The target is a protein annotated as containing the C-terminal domain of the chromosomal replication initiator DnaA: MKIEHIKDLIEEKTKLKLQTDSRLQHLVYTRAVLFTLCKKYTTSTLYEIGKLVGRDHASVLHGIKLYNQVIQRYDDRYKDLYNEIEFKIRVHLKLSLKHKDIKYYKHKYGKILVEHRQLLRKYRNLQKKTND

The starting binder is a nanobody (VHH) of 116 residues: QVQLVESGGGLVQPRGSLRLSCAASGFTFSIWQSSWYRQAPGKEREMVSTISFYTDLINYSDSVKGRFTISRDNAKNTVYLHMNSLKPEDTAVYYCNAFYGDDEPWGQGTQVTVSS

Structure prediction before any mutation:
Amino acid sequence: MKIEHIKDLIEEKTKLKLQTDSRLQHLVYTRAVLFTLCKKYTTSTLYEIGKLVGRDHASVLHGIKLYNQVIQRYDDRYKDLYNEIEFKIRVHLKLSLKHKDIKYYKHKYGKILVEHRQLLRKYRNLQKKTND
Amino acid sequence: QVQLVESGGGLVQPRGSLRLSCAASGFTFSIWQSSWYRQAPGKEREMVSTISFYTDLINYSDSVKGRFTISRDNAKNTVYLHMNSLKPEDTAVYYCNAFYGDDEPWGQGTQVTVSS
């Protein structure tokens, strides 16, 4: 998975444009999530990661420290964003999930699985009606 | 803290081989990735190879592809750079680093000299 694809996943989920000069906290925090996932799951340099959003390597390193030291500990909204995108990355890379990640996703996706099963049942019933 | 110690540098003839080692000590279980860089006299430091500890993805610079191999031994907390088919252009100080989110420690470097 390329760093551009990780950016696309985050922008799709948040509906934000991360390549901007804005220093609003929600953009700073969302870019921090992007930088952290890119550095953790790719071999791209801090310089390459920064170019995704028009930032230098020092800003990327600062964002990663900000995520690890502050955001992850104190802001569940961005921790949840990180964990959701991390799950998608790990599934794409066919990596085993960490035990704590499984517990988090099992709870979050349990509600989605119930809805998904209901939709599948509706589709199977429609297929039976159209059976040749 | 993580401390890094490089070893294995030295003088070698062209087409020769060397194995560099980067031994990590301290709290090493949180390392995200490790890299080798090199700096030749009068040149900027350049990335040589990177190995990701979470994905096992490996990257090489174009100048070393097919000649160098990065590997790791988790039991020894050590990353290796196997250098084959060495050229005079490979003469440099080789540095290892590690990245673990809050810090990017560097070793002091080990000299590799390929005789012309």

The site on the target is largely helical. It includes Thr36, Lys39, Lys40 and Tyr41, the loop that follows through Thr42, Thr43 and Thr45, and the helical residues Leu46, Leu61, Ile64, Asn68 and Gln69, with Leu93 also in reach. Residues are numbered sequentially along each chain, not by an antibody scheme.

In the starting complex, the binder's CDR1 lays Trp32 against target Thr36, Lys39, Lys40, Ile64 and Asn68, while its Gln33 hydrogen-bonds to target Lys39 and Thr42. CDR2 lies along target Lys40, Tyr41 and Thr43. From CDR3, Phe99 meets target Lys39, Leu61 and Ile64, and the binder's Gly101 and Asp102 reach target Asn68 and Gln69, respectively.

All structures and binding changes here are computed, and none is measured. Each variant is compared with its parent, the best design up to that point.

## Variant 1: positions 54, 59 and 101

The combination of Tyr54Asp, Asn59Ser and Gly101Trp is likely a large setback for binding. In the parent, CDR2 residues Tyr54 and Asn59 rest against target Lys40 and Thr43, and the Gly101 backbone hydrogen-bonds to target Asn68. The variant cannot be placed reliably on the target. Losing an aromatic surface or crowding CDR3 could each be responsible, but the effects cannot be separated.

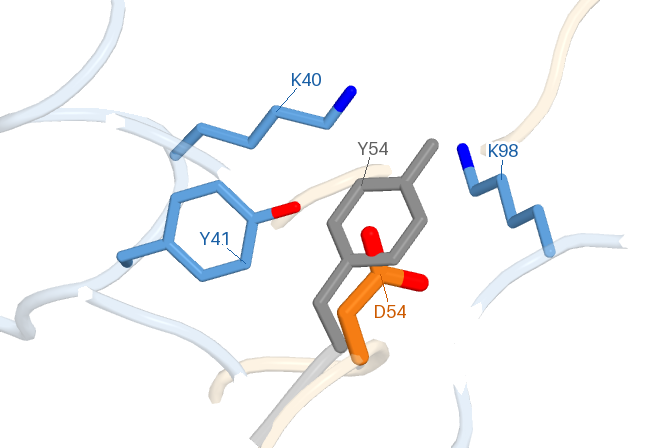
Tyr54Asp is overlaid on the parent's pose near target Lys40, Tyr41 and Lys98, with the old side chain gray, the new one orange and target residues blue. The close-ups each come from a single predicted structure, whose polar contacts are dashed; a bond that most other predictions lack is treated as absent in the text.

## Variant 2: position 57

Should Leu57Gly be made, recognition of the target is predicted to continue essentially unaltered. Leu57 in CDR2 only grazes target Tyr41 and Thr43, and glycine keeps a marginal contact with Thr43. The leucine side chain apparently contributes little, and the parent is retained.

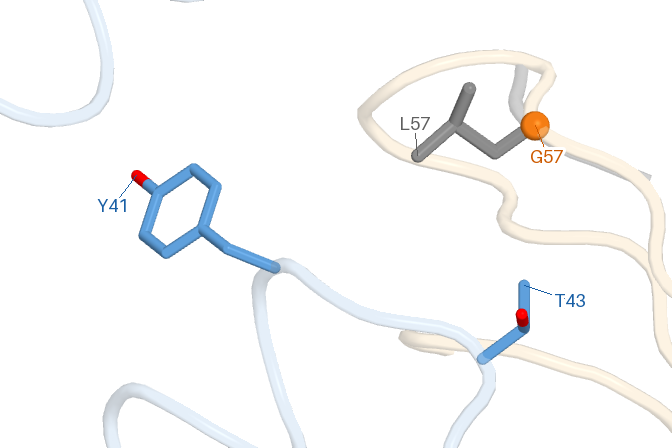
Leu57Gly is shown with target Tyr41 and Thr43.

## Variant 3: position 32

A change is made to the binder: Trp32Tyr. The predicted outcome for binding is a decline. The tryptophan spans target Thr36, Lys39, Lys40, Ile64 and Asn68, whereas tyrosine yields no dependable model of the complex. Lysine has a long hydrocarbon stem that can lie against an aromatic face, and the broad indole probably covers this surface better than a single ring.

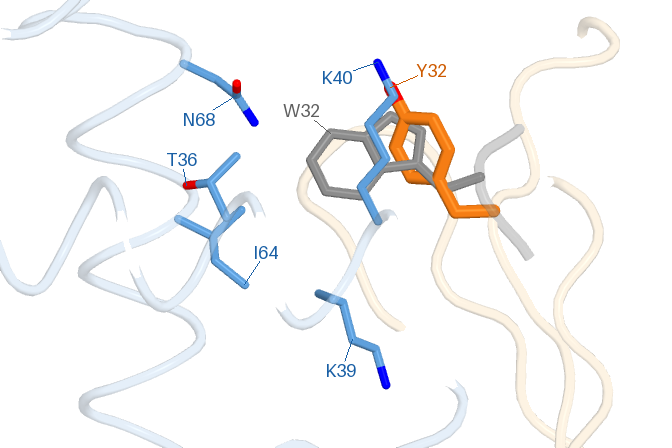
Trp32Tyr is shown with target Thr36, Lys39, Lys40, Ile64 and Asn68.

## Variant 4: position 101

Gly101Pro is likely an improvement in binding. The glycine's backbone hydrogen bond to target Asn68 gives way to contact between the proline and that same residue. Proline also restricts the backbone, so it may lower the cost of ordering CDR3 against the target. This variant becomes the parent.

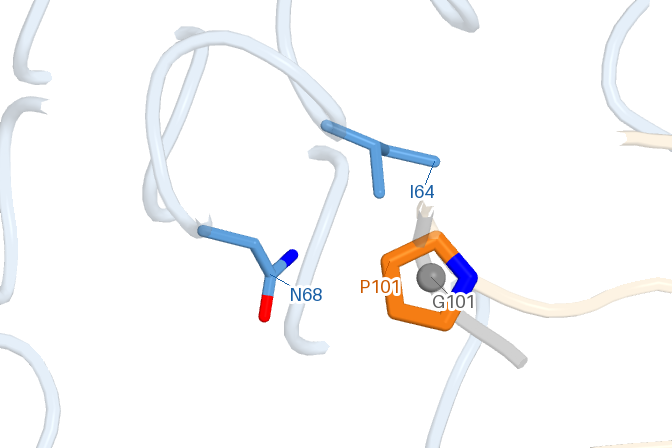
Gly101Pro is shown with target Ile64 and Asn68.

## Variant 5: positions 52, 99 and 101

Should Ser52Leu, Phe99Ala and Pro101Leu be made together, recognition is expected to deteriorate sharply. In the parent, Ser52 in CDR2 brushes target Lys40 and Thr43, Phe99 sits against target Lys39, Leu46, Leu61 and Ile64, and Pro101 meets target Asn68. No trustworthy binding arrangement emerges for the variant. Stripping the ring from a largely hydrophobic patch is a plausible cause, although either leucine could share the blame.

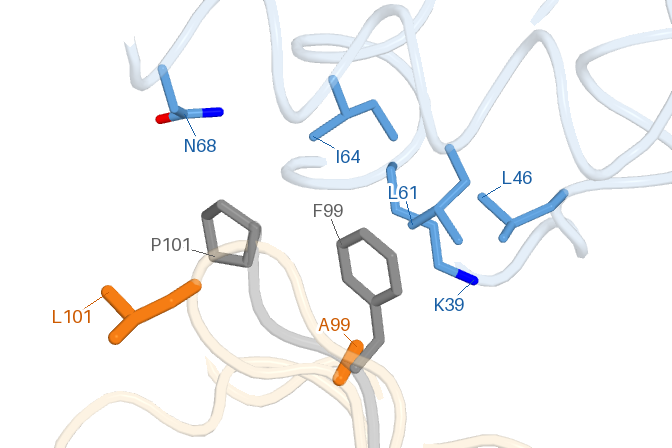
Phe99Ala and Pro101Leu are overlaid on the parent's pose with target Lys39, Leu46, Leu61, Ile64 and Asn68.

## Variant 6: position 99

The binder receives Phe99Gln alone. The computed outcome for binding is a steep decline. Phenylalanine covers the patch formed by target Lys39, Leu46, Leu61 and Ile64, and with glutamine the model no longer settles on a convincing complex. An amide must shed water to enter such a patch, and the aliphatic side chains there offer no hydrogen bonds in return. The position appears to need nonpolar bulk.

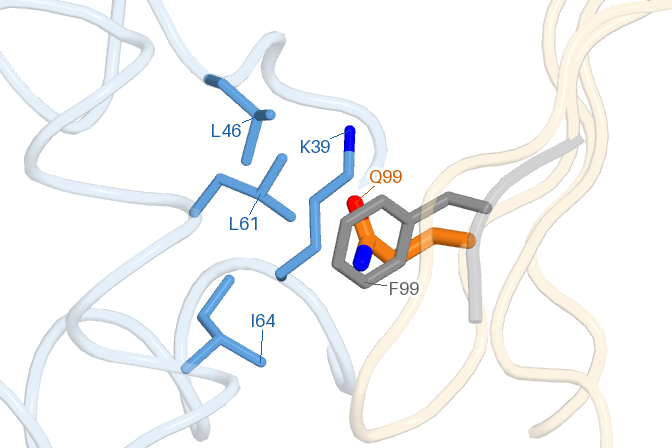
Phe99Gln is shown with target Lys39, Leu46, Leu61 and Ile64.

## Variant 7: positions 29, 33 and 54

Together, Phe29Pro, Gln33Asn and Tyr54Ile are likely a large improvement in binding. Position 29 in CDR1 makes no lasting contact with the target as either residue. The shorter Asn33 keeps the hydrogen bonds to target Lys39, including that to its backbone, but gives up the glutamine's packing there and its bond to the Thr42 backbone. Ile54 touches target Tyr41 as well as the Lys40 that tyrosine reached.

Elsewhere, the binder's framework Met47 comes against target Thr45, and its Asp102 gains a hydrogen bond to target Asn68. The interface may be seating better as a whole, but no single mutation can be credited. All three are carried forward.

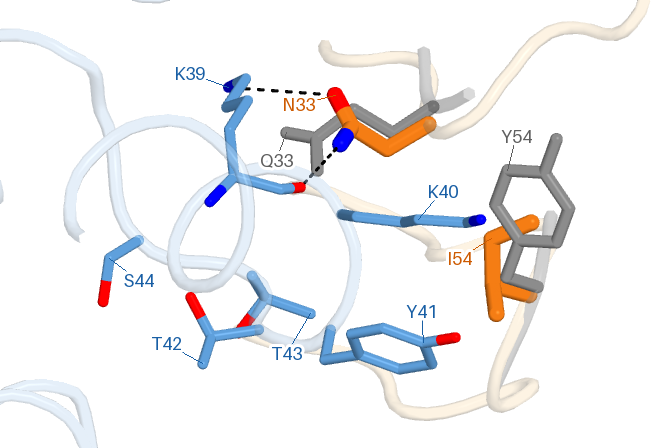
Tyr54Ile and Gln33Asn are shown with target Lys39, Lys40, Tyr41, Thr42, Thr43 and Ser44.

## Variant 8: position 57

Should Leu57Trp be made, recognition is predicted to deteriorate severely. Where leucine merely skims target Thr43, tryptophan reaches target Met1 and Leu93, and the nanobody moves on the site. The binder's Asn59 loses target Thr43, and its Asp102 loses the bond to target Asn68. Since glycine is tolerated here, the trouble is probably bulk, which gains peripheral contacts at the expense of established ones.

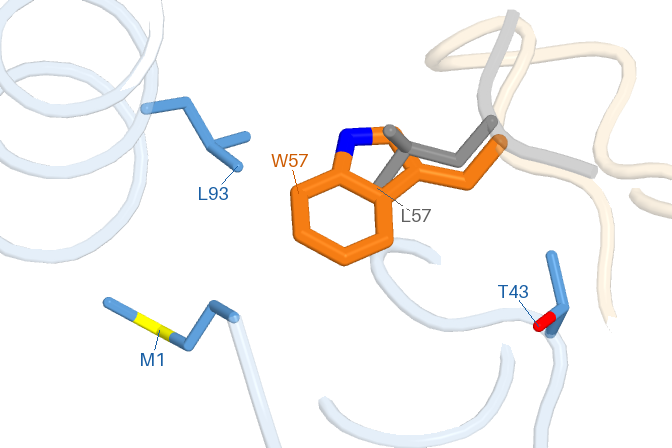
Leu57Trp is shown with target Met1, Thr43 and Leu93.

## Variant 9: position 52

A single substitution is made in CDR2: Ser52Asn. The modelled outcome for binding is an improvement. Serine lies only at the edge of contact with target Lys40 and Thr43, while asparagine hydrogen-bonds to the backbone of target Lys40 and Thr42. Where a helix gives way to a loop, backbone groups often lack partners, and the amide seems to have the reach to satisfy them. Asn52 joins the parent.

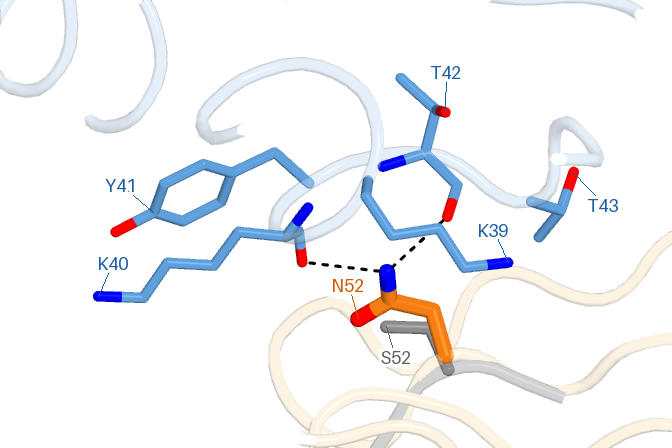
Ser52Asn is shown with target Lys39, Lys40, Tyr41, Thr42 and Thr43.

## Variant 10: positions 55, 58 and 99

The set Thr55Asn, Ile58Leu and Phe99Thr is likely a major setback for binding. In CDR2, position 55 exchanges contact with target Tyr41 and Leu93 for a hydrogen bond to the Tyr41 backbone, and position 58 remains marginal to target Thr43. Thr99 keeps target Lys39 but loses Leu46, Leu61 and Ile64. Uncovering that patch is a reasonable explanation, given the glutamine result, though this variant does not isolate it.

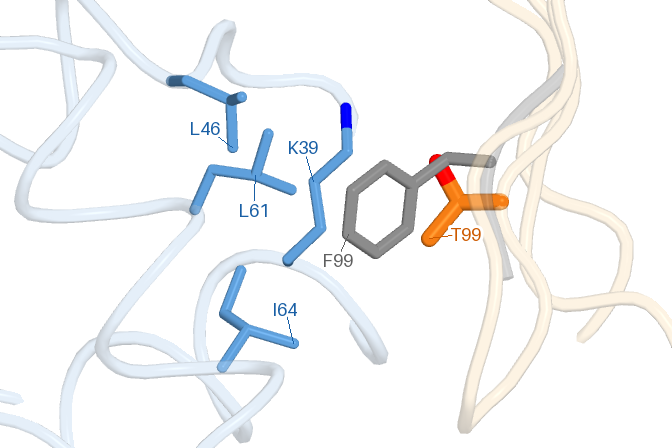
Phe99Thr is shown with target Lys39, Leu46, Leu61 and Ile64.

## Variant 11: position 52

Should Asn52Gln be made, recognition is expected to deteriorate. The longer side chain bonds to the backbone of target Lys39 and Lys40 instead of Lys40 and Thr42, and it presses against target Tyr41, Thr42 and Thr43. More contact evidently need not mean a better fit. The extra methylene may carry the amide past its best position and add flexibility that binding must restrain.

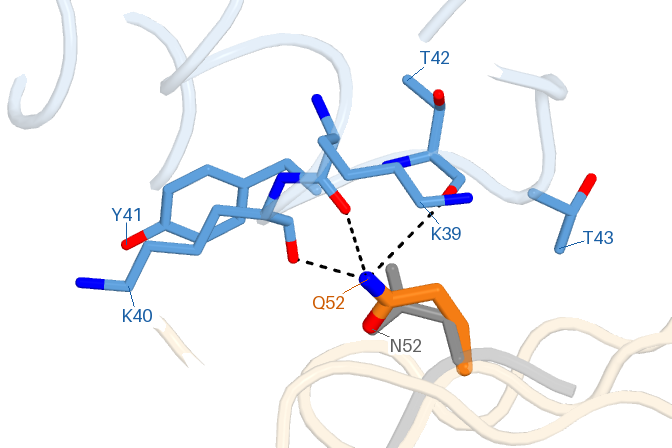
Asn52Gln is shown with target Lys39, Lys40, Tyr41, Thr42 and Thr43.

## Variant 12: position 99

A change is made in CDR3: Phe99Met. The predicted outcome for binding is no appreciable change. Methionine retains target Lys39, Leu61 and Ile64 but misses Leu46. Meanwhile the binder's Trp32 picks up target Ile64, and its Pro101 trades packing against target Asn68 for a backbone hydrogen bond. This suggests that the patch needs a sizeable hydrophobic group, not necessarily an aromatic one. The parent keeps Phe99.

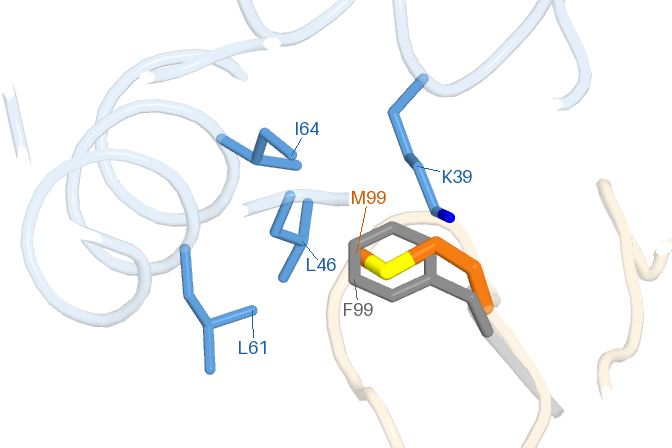
Phe99Met is shown with target Lys39, Leu46, Leu61 and Ile64.

## Variant 13: positions 32, 55 and 102

Combining Trp32Tyr, Thr55Ile and Asp102Tyr is likely a large setback for binding. Tyr32 keeps target Lys40 but lets go of Thr36 and Lys39, and Ile55 keeps target Tyr41 but loses Leu93. Tyr102 lies against target Asn68 and Gln69 without the aspartate's hydrogen bonds to them. A new contact between binder Leu57 and target Thr43 does not compensate. Trp32Tyr is unfavorable alone in an earlier parent, so it probably contributes, while the share of the others is unknown.

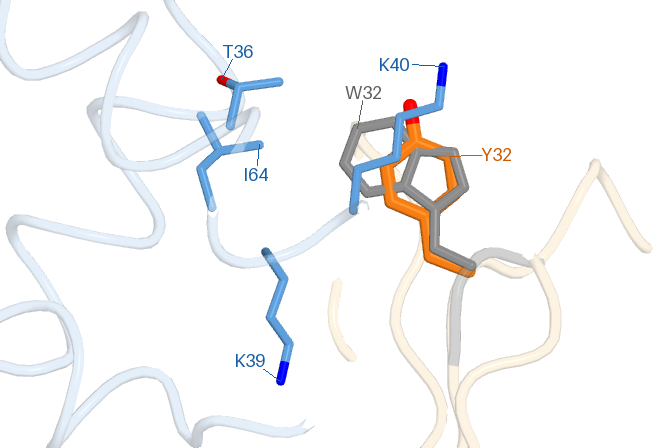
Trp32Tyr is shown with target Thr36, Lys39, Lys40 and Ile64.

## Variant 14: position 33

Should Asn33Ile be made, recognition is predicted to deteriorate greatly. Isoleucine still touches target Lys39, but it cannot reproduce the asparagine's hydrogen bonds to that residue and its backbone, and the nanobody changes position. Those directional bonds probably help hold the binder in register, which a nonpolar group of similar size cannot do.

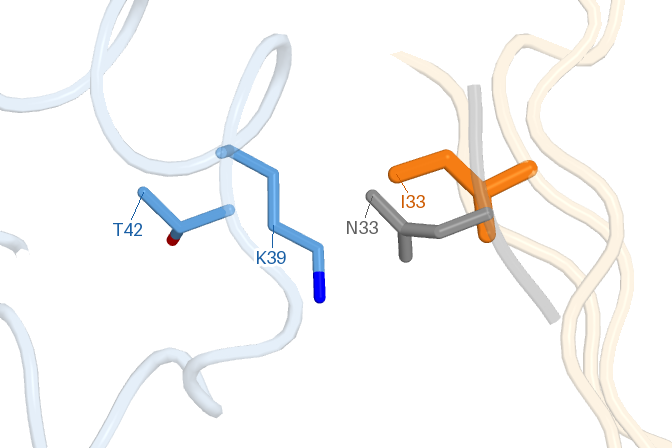
Asn33Ile is shown with target Lys39 and Thr42.

## Variant 15: positions 33, 52 and 101

The binder takes Asn33Val, Asn52Lys and Pro101Val together. The computed outcome for binding is a large decline. The parent's asparagines bond to the backbone of target Lys39, Lys40 and Thr42, and its proline rests against target Asn68. Without them, the binder's placement is uncertain. The loss of both amides, a positive charge near the target's lysines and a looser CDR3 are all possible causes.

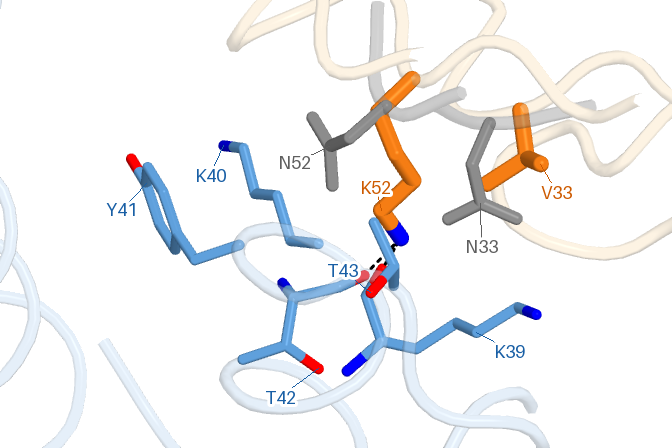
Asn52Lys and Asn33Val are shown with target Lys39, Lys40, Tyr41, Thr42 and Thr43.

## The resulting design

The best design overall is variant 9, which carries Phe29Pro, Gln33Asn, Ser52Asn, Tyr54Ile and Gly101Pro. It is predicted to bind far better than the starting nanobody, and its interface is modelled with confidence.

Its sequence is: QVQLVESGGGLVQPRGSLRLSCAASGFTPSIWNSSWYRQAPGKEREMVSTINFITDLINYSDSVKGRFTISRDNAKNTVYLHMNSLKPEDTAVYYCNAFYPDDEPWGQGTQVTVSS

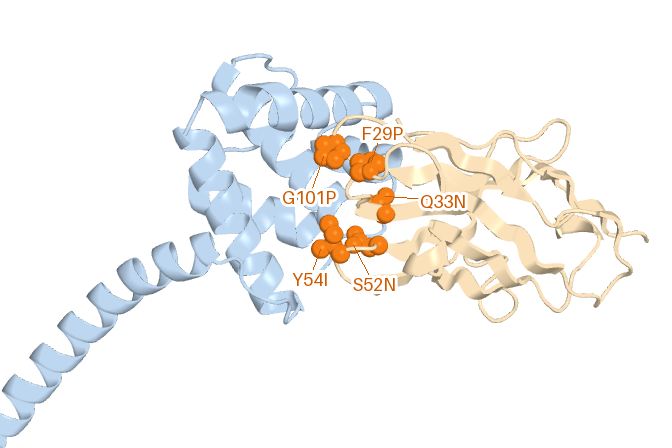
The whole final complex is shown with the target pale blue, the binder pale orange and side chains that differ from the start as orange spheres.

## What the target asks of a binder

The predictions favor short amides facing the target's backbone from Lys39 to Thr42, supplied by binder Asn33 and Asn52. They also favor substantial hydrophobic cover nearby: Trp32 against target Thr36, Lys39 and Lys40, and phenylalanine or methionine at binder position 99 against the patch around target Leu61 and Ile64.

Proline is preferred to glycine at binder position 101, beside target Asn68. The final model also has binder Ile54 and Thr55 against target Tyr41, and binder Asp102 bonded to target Asn68 and Gln69, although none of these is tested alone.

In the binder, the predictions argue against a smaller ring at 32, a nonpolar residue at 33, a longer amide at 52, tryptophan at 57, and polar or probably small side chains at 99. Across this site, they reward side chains matched in length and polarity to the target surface over those that simply touch more of it.